Designing a minibinder against a bacterial thioesterase

A tyrosine on a loop of the target, a bacterial thioesterase, marks one end of a site that runs along an exposed strand. The starting design, a 63-residue minibinder, lays its third strand alongside it. All structures and effects on binding here come from computational prediction, not measurement.

Target sequence: MTDQELEFNDDVFVFETVMRVRNTEIDVGQHLTLESLITLLAEARARFLYSKGIKEINSDYQGLIISDLQLKVVSRVRAREELLFELGVEQISDKSGDMAIKVTRMYDGSLVAKARKRFIQYDYRSNKAISFHNDIKEALEQKPF

Starting binder: MKVEAKVEWDPAGGKAHVKVDGLDDIDATVNLRWDFEEKIFTLTVKDKNDNEVTVTQKTNLRF

This is the structural model for those sequences.
């Protein structure tokens, strides 16, 4: 995964959620911190997985974990701005998948950030990566239309 | 640019807790990678002037 490949086809995005930046998420410079942005990206992913009926850890102690994050921050964000998070799966194989995330301002649609999260299916009992279950792959590849 | 990072990987939530000082200007690039064999998180932050900081941290996974 290379930094120059944060270019996404618009068709990849199948899920949206909106989050408003809070006063607790800015620094003394009045802008959203990198740490807070990463936390908001994690919340957006959690909402996406929930919408697909995917638990972060299932009853067999298997979960979807992040092996890589690629993030480009394009513009500053202030408190009380509302951000649109668009998410989708770029590809998924037997071993890994790539989740695309695009963050824009609700006010004018301007780009705030782009991210790619590489995820794997992990078995916490054996402490190793495993192949994706077919129902997980099917759920993540399913378009809403 | 001075970067202090604390990376806490949360496998259940797929989160990384990153605290970076002095990075409040835009066009920063962030890469976070996990090496499962060595149990190492690597954070690389590159600002718009190509100043780059890499932090590597071992973690205690539960299993």
């Amino acid at each position: 995964m290379t930094d120059q490949e944060l270019e996404f086809n618009d068709d990849v995005f199948v899920f949206e959620t909106v989050m408003r930046v809070r006063n607790t998420e800015i620094d003394v410079g009045q802008h959203l911190t990198l740490e807070s942005l990463i936390t908001l990206l994690a919340e957006a992913r959690a909402r996406f997985l929930y919408s697909k009926g995917i638990k972060e850890i299932n009853s067999d102690y298997q979960g979807l974990i992040i092996s890589d994050l690629q993030l480009k921050v394009v513009s500053r964000v202030r408190a009380r701005e509302e951000l649109l998070f668009e998410l989708g799966v770029e590809q998924i194989s037997d071993k890994s998948g790539d989740m695309a995330i695009k963050v824009t301002r609700m006010y004018d649609g301007s780009l705030v950030a782009k991210a790619r999260k590489r995820f794997i299916q992990y078995d916490y009992r054996s402490n190793k990566a495993i192949s994706f279950h077919n129902d997980i792959k099917e759920a993540l590849e399913q378009k809403p239309f | 640019m001075k970067v202090e990072a604390k990376v806490e990987w949360d496998p259940a939530g797929g989160k990384a807790h990153v605290k970076v000082d002095g990075l409040d200007d835009i066009d920063a690039t962030v890469n976070l990678r996990w090496d499962f064999e060595e149990k190492i998180f690597t954070l690389t932050v590159k600002d718009k002037n190509d100043n780059e900081v890499t932090v590597t941290q071992k973690t205690n996974l539960r299993f």

Each variant modifies the running best, initially this starting binder, and only predicted improvements carry forward. Substituted residues belong to the binder, and their contact partners to the target.

Problem: A12 brushes target E56, I57 and Y124, while G14 grazes I66. What does A12→G + G14→S do?

Solution: Predicted affinity is essentially unchanged. G12 gains a backbone hydrogen bond to target R45, while S14 has no lasting contact.

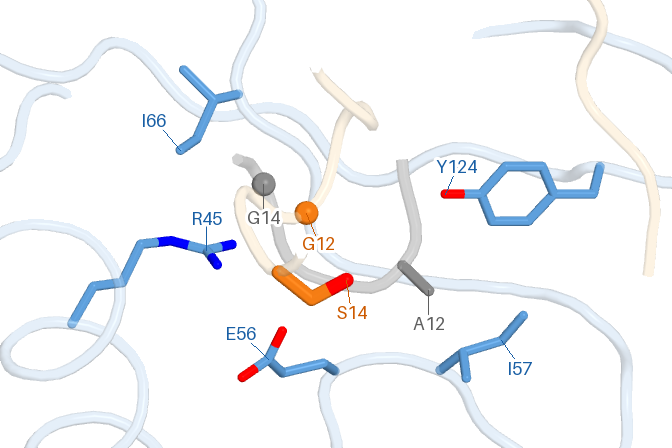
A12→G + G14→S, with old side chains gray, new ones orange, and target R45, E56, I57, I66 and Y124 blue. In every panel, a dashed line is a polar contact in that particular model; a bond that most other predictions lack is treated as absent in the text.

Problem: W9 rests on target I65, D27 pairs backbones with V73, and F63 meets Y124 and N127. How does W9→F + D27→S + F63→Y fare?

Solution: It is predicted to bind worse. Y63 meets target I57 and Y124, but F9 loses I65 and S27 loses the pairing. Either loss could be responsible.

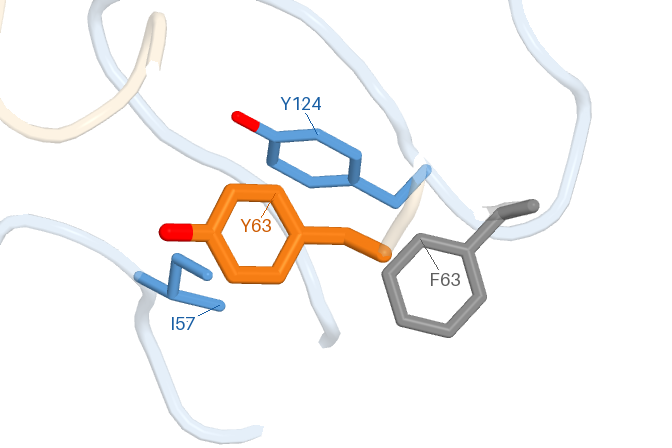
F63→Y near target I57 and Y124, with the old binder overlaid on the new pose.

Problem: D25 forms a salt bridge with target R76, and R33 lies against D68. What follows from D25→L + R33→H?

Solution: Predicted affinity increases, making this the running best. L25 contacts target L34, and H33 hydrogen-bonds to D68 and the S67 backbone. Binder A12 also engages R45 and E56. Hydrophobic burial and new hydrogen bonds may both contribute.

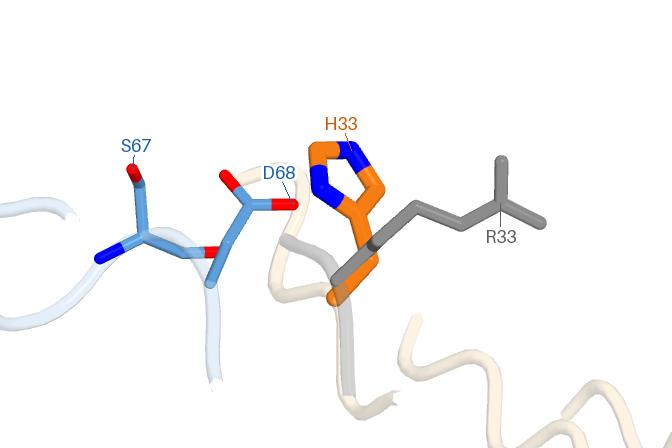
R33→H beside target S67 and D68.

Problem: L25 touches target L34, and F63 touches Y124. What happens with L25→F + F63→Y?

Solution: Predicted binding stays about level. F25 adds target T33 and V73, and Y63 adds I57, but binder A28 loses its pairing with V73, possibly offsetting the gains.

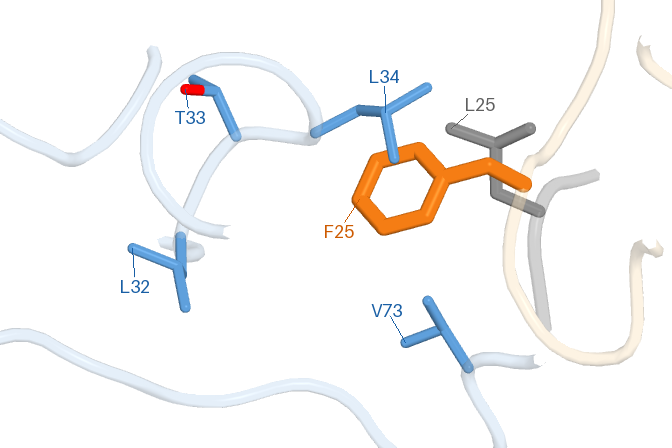
L25→F among target L32, T33, L34 and V73.

Problem: P11 contacts target I57 and Y124, A12 contacts E56, and their backbones bond to Y124 and R45 respectively. What does P11→V + A12→E do?

Solution: It is predicted to impair binding. Neither new residue holds a contact. Removing proline may loosen the loop, and target E56 may repel the glutamate.

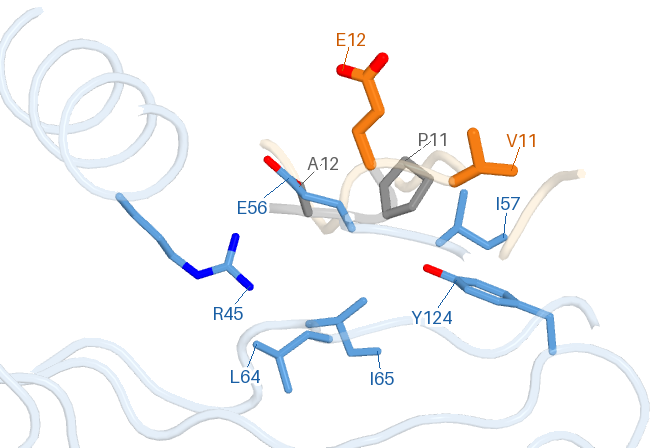
P11→V + A12→E near target R45, E56, I57 and Y124.

Problem: N31 grazes target L69 and Q70, H33 bonds to S67 and D68, and F36 nestles among I65, S67, I120 and Y122. How does N31→T + H33→Q + F36→A compare?

Solution: A weaker binder is expected. Q33 touches target D68 without the hydrogen bonds, and A36 no longer reaches the largely hydrophobic patch. Both losses plausibly matter.

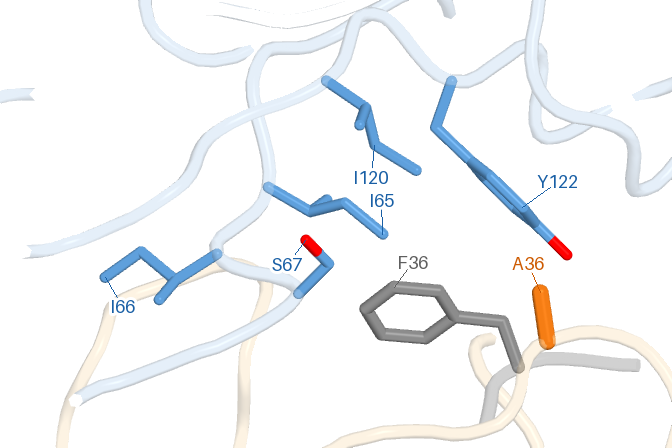
F36→A facing target I65, S67, I120 and Y122.

Problem: P11 and F63 both touch target Y124, and F36 covers the patch around I120. What follows from P11→A + F36→L + F63→I?

Solution: Predicted affinity decreases. A11 loses target Y124, L36 keeps the patch except S67, and I63 meets Y61 and Y124. Losing the rigid proline or an aromatic ring may be the cause.

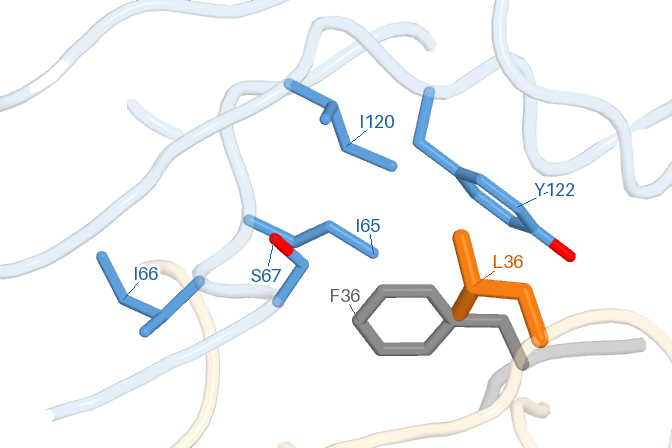
F36→L facing target I65, S67, I120 and Y122.

Problem: G13 skims target R45, I66 and K117, K15 grazes A42, and W34 lies on S67 and pairs with its backbone. What happens with G13→S + K15→D + W34→Y?

Solution: This variant is predicted to bind better and becomes the running best. The pose shifts: D15 touches target A42 and I66 and forms a salt bridge with K117, the S13 backbone bonds to R45, and binder G14 pairs with I66. Y34 keeps the S67 pairing. An acid probably suits this basic neighborhood, though its effect is not isolated.

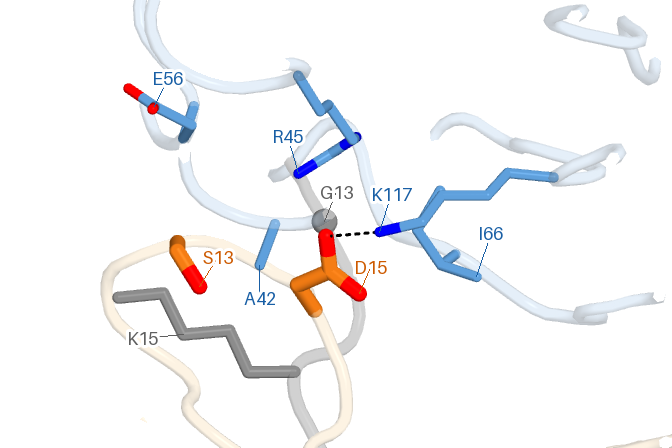
K15→D + G13→S near target A42, R45, I66 and K117, with the old binder overlaid on the new pose.

Problem: G14 pairs backbones with target I66, and H17 hydrogen-bonds to T39. What does G14→Q + H17→M do?

Solution: It is predicted to improve binding and becomes the running best. Q14 keeps the pairing, lies against target E56, I57, I65 and Y124, and hydrogen-bonds to Y124. M17 trades T39 for hydrophobic I38. Glutamine seems to fill space that glycine leaves empty, with a partner for its polar tip.

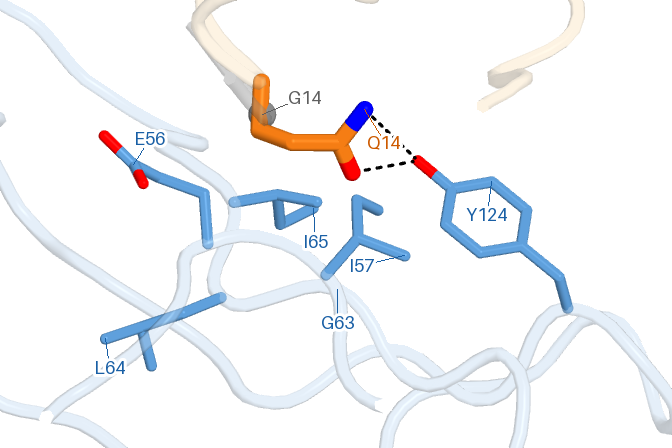
G14→Q among target E56, I57, I65 and Y124.

Problem: Q14 occupies that pocket, and I26 rests on target V74, S75 and R76. How does Q14→G + I26→E fare?

Solution: It is expected to be a weaker binder. E26 forms a salt bridge with target R76, but G14 retains only the backbone pairing. The emptied pocket is the likely cost.

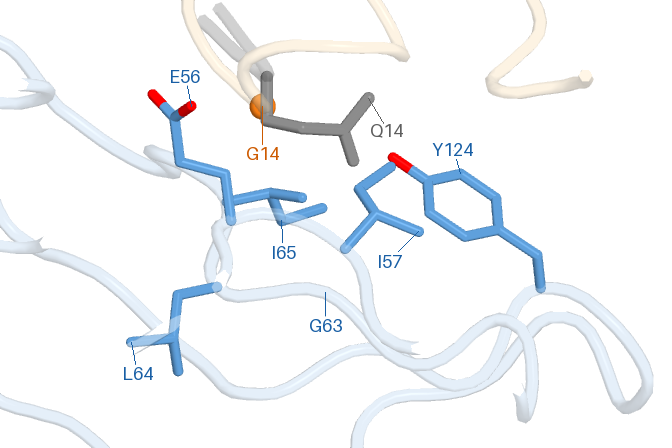
Q14→G among target E56, I57, I65 and Y124.

Problem: Q14 bonds to target Y124, and L61 touches Y122. What follows from Q14→G + L61→I?

Solution: Predicted affinity decreases sharply. I61 still touches target Y122, which points again to the vacated pocket. The contacts do not explain why this drop is larger.

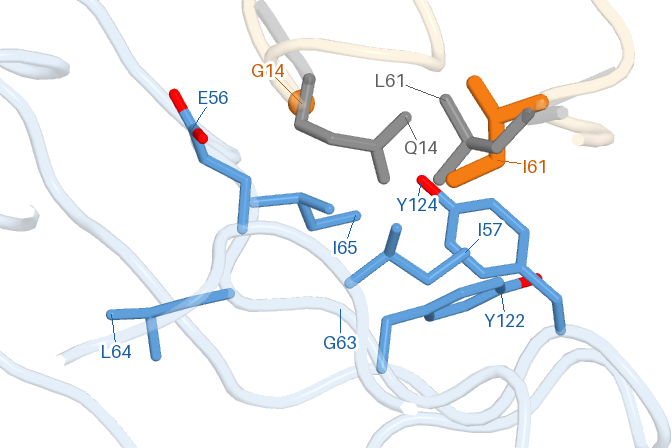
Q14→G + L61→I near target I57, I65, Y122 and Y124.

Problem: I26 lies along target V74 to R76, N60 has no stable partner, and F63 meets I57, Y61 and Y124. How does I26→E + N60→E + F63→Q compare?

Solution: It is predicted to bind about equally well. E60 stays free, Q63 retains target Y61 and Y124, and a salt bridge from E26 to R76 may compensate for lost packing.

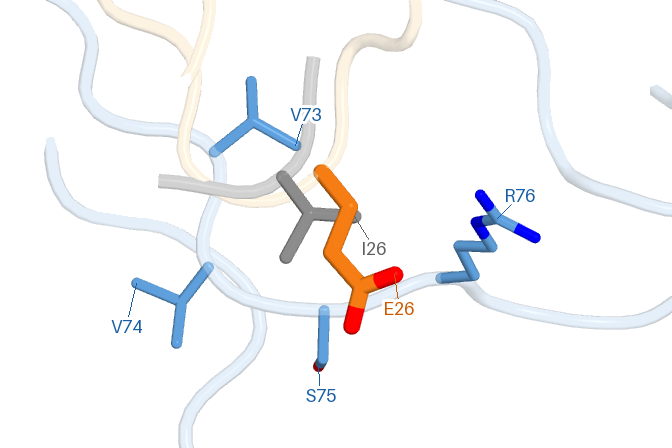
I26→E beside target V74, S75 and R76.

Problem: A16 brushes target I38, I26 spans V74 to R76, and the R62 backbone bonds to Y124. What does A16→S + I26→L + R62→K do?

Solution: Predicted affinity hardly moves. L26 retains target S75 and R76, and K62 keeps the backbone bond, so these mild changes appear tolerated.

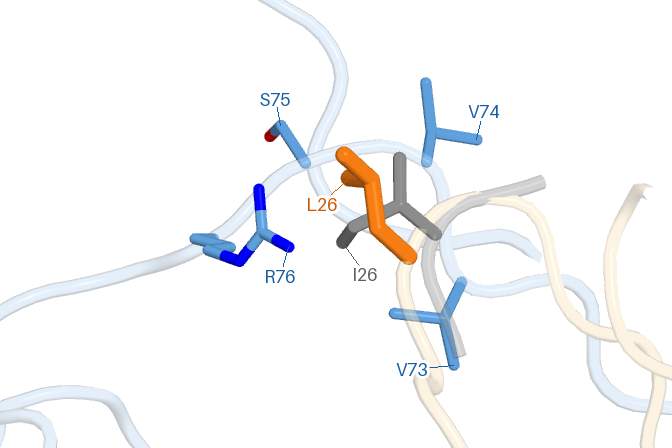
I26→L beside target V74, S75 and R76.

Problem: I26 contacts that same target loop, and A28 pairs backbones with V73. What happens with I26→E + A28→S?

Solution: Similar binding is expected. S28 preserves the pairing, and E26 again exchanges packing for a salt bridge with target R76, apparently an even trade.

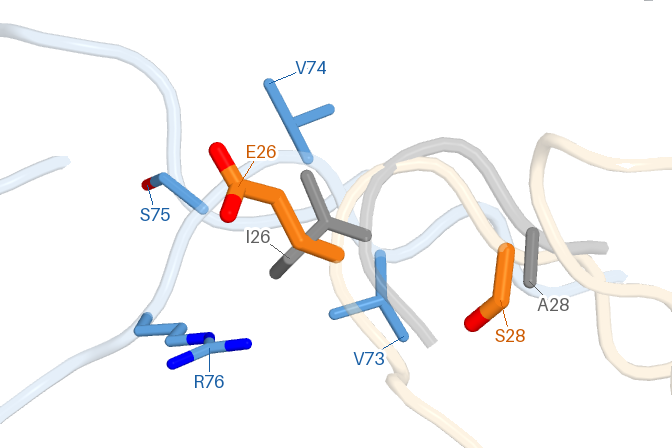
I26→E + A28→S along target V73 to R76.

Problem: Q14 fills the pocket by target Y124, L25 touches L34, and F41 grazes I66 and S67. How does Q14→T + L25→I + F41→M fare?

Solution: It is predicted to bind far worse. T14 bonds to target R45 and the L64 backbone but loses Y124. I25 keeps L34 and adds V73, while M41 holds no contact. Threonine may be too short, although the other substitutions could contribute.

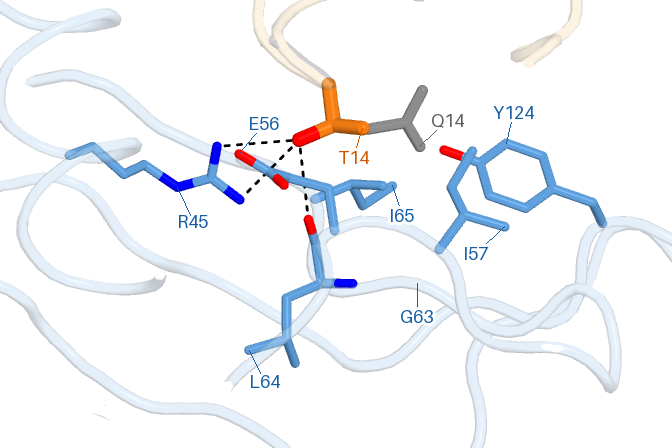
Q14→T among target R45, E56, I57, L64 and Y124.

Problem: Q14 bonds to target I66 and Y124, and N31 touches M1. What follows from Q14→I + N31→S?

Solution: A much weaker binder is expected. I14 touches target I66 but loses both pocket and pairing, and S31 loses M1. A branched, nonpolar side chain probably cannot replace glutamine's reach and amide.

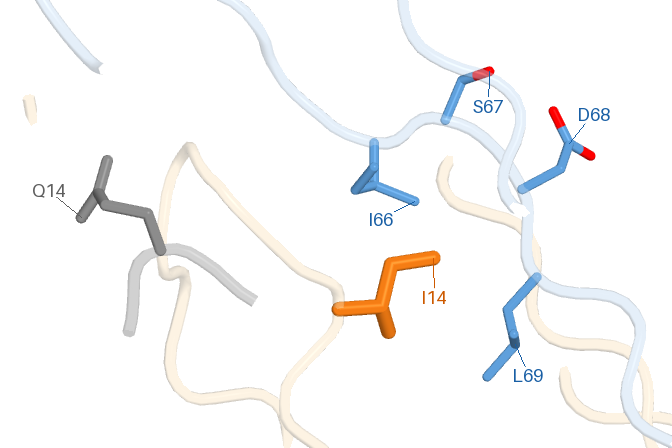
Q14→I near target I66 to L69, with the old binder overlaid on the new pose.

Problem: A16 lightly contacts target I38, and F41 skims I66 and S67. What does A16→P + F41→V do?

Solution: It is predicted to impair binding severely. P16 still grazes target I38 and V41 holds no contact, while binder Q14 loses its pairing with I66. Proline, lacking a backbone NH, may distort the strand, and the smaller valine may loosen the fold.

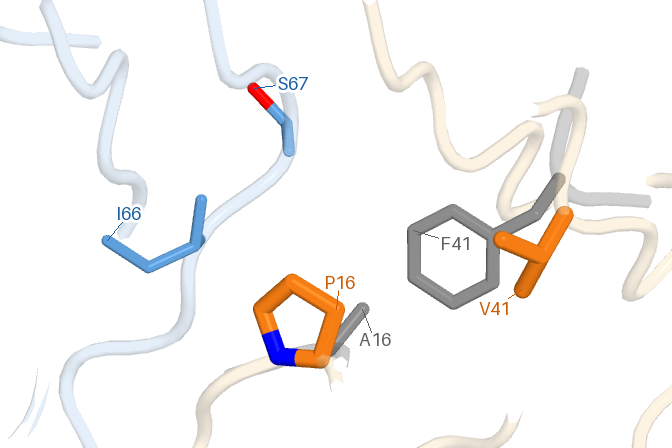
A16→P + F41→V with target I66 and S67.

Problem: K6 has no regular partner, while Q14 and F63 both meet target I57 and Y124. How does K6→E + Q14→N + F63→A compare?

Solution: Predicted affinity decreases. N14 bonds to target Y124 and the E56 backbone but loses I65 and the I66 pairing, and A63 keeps only Y124. The shorter amide may be unable to serve pocket and strand together, though losing the ring could also matter.

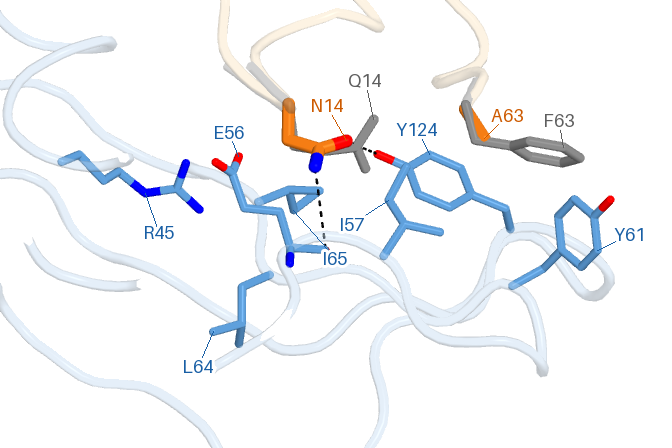
Q14→N + F63→A near target E56, I57, Y61, I65 and Y124.

The overall best design carries D25→L + R33→H, G13→S + K15→D + W34→Y, and G14→Q + H17→M. It is predicted to bind far better than the start, with a confidently modelled interface.

Final binder: MKVEAKVEWDPASQDAMVKVDGLDLIDATVNLHYDFEEKIFTLTVKDKNDNEVTVTQKTNLRF

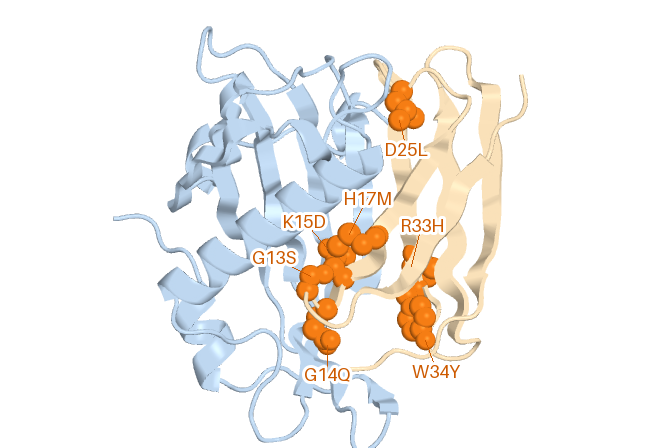
The final complex, with the target pale blue, the binder pale orange, and side chains that differ from the start as orange spheres.

The predictions favor backbone pairing along target I66 to V73, supported by well-fitted side chains. The clearest preference is glutamine at binder position 14, reaching target Y124 while pairing with I66. Every variant replacing it is predicted to bind worse, although each carries other substitutions.

With less certainty, the predictions favor an acid at binder position 15 near target K117, histidine at 33 against D68, phenylalanine at 36 over I65, I120 and Y122, and hydrophobic residues at 17 and 25 against I38 and L34. Binder positions 26 and 63 accept some polar as well as nonpolar side chains. Changes to avoid include shortening binder Q14, trimming F36, replacing P11 and putting proline in the second strand.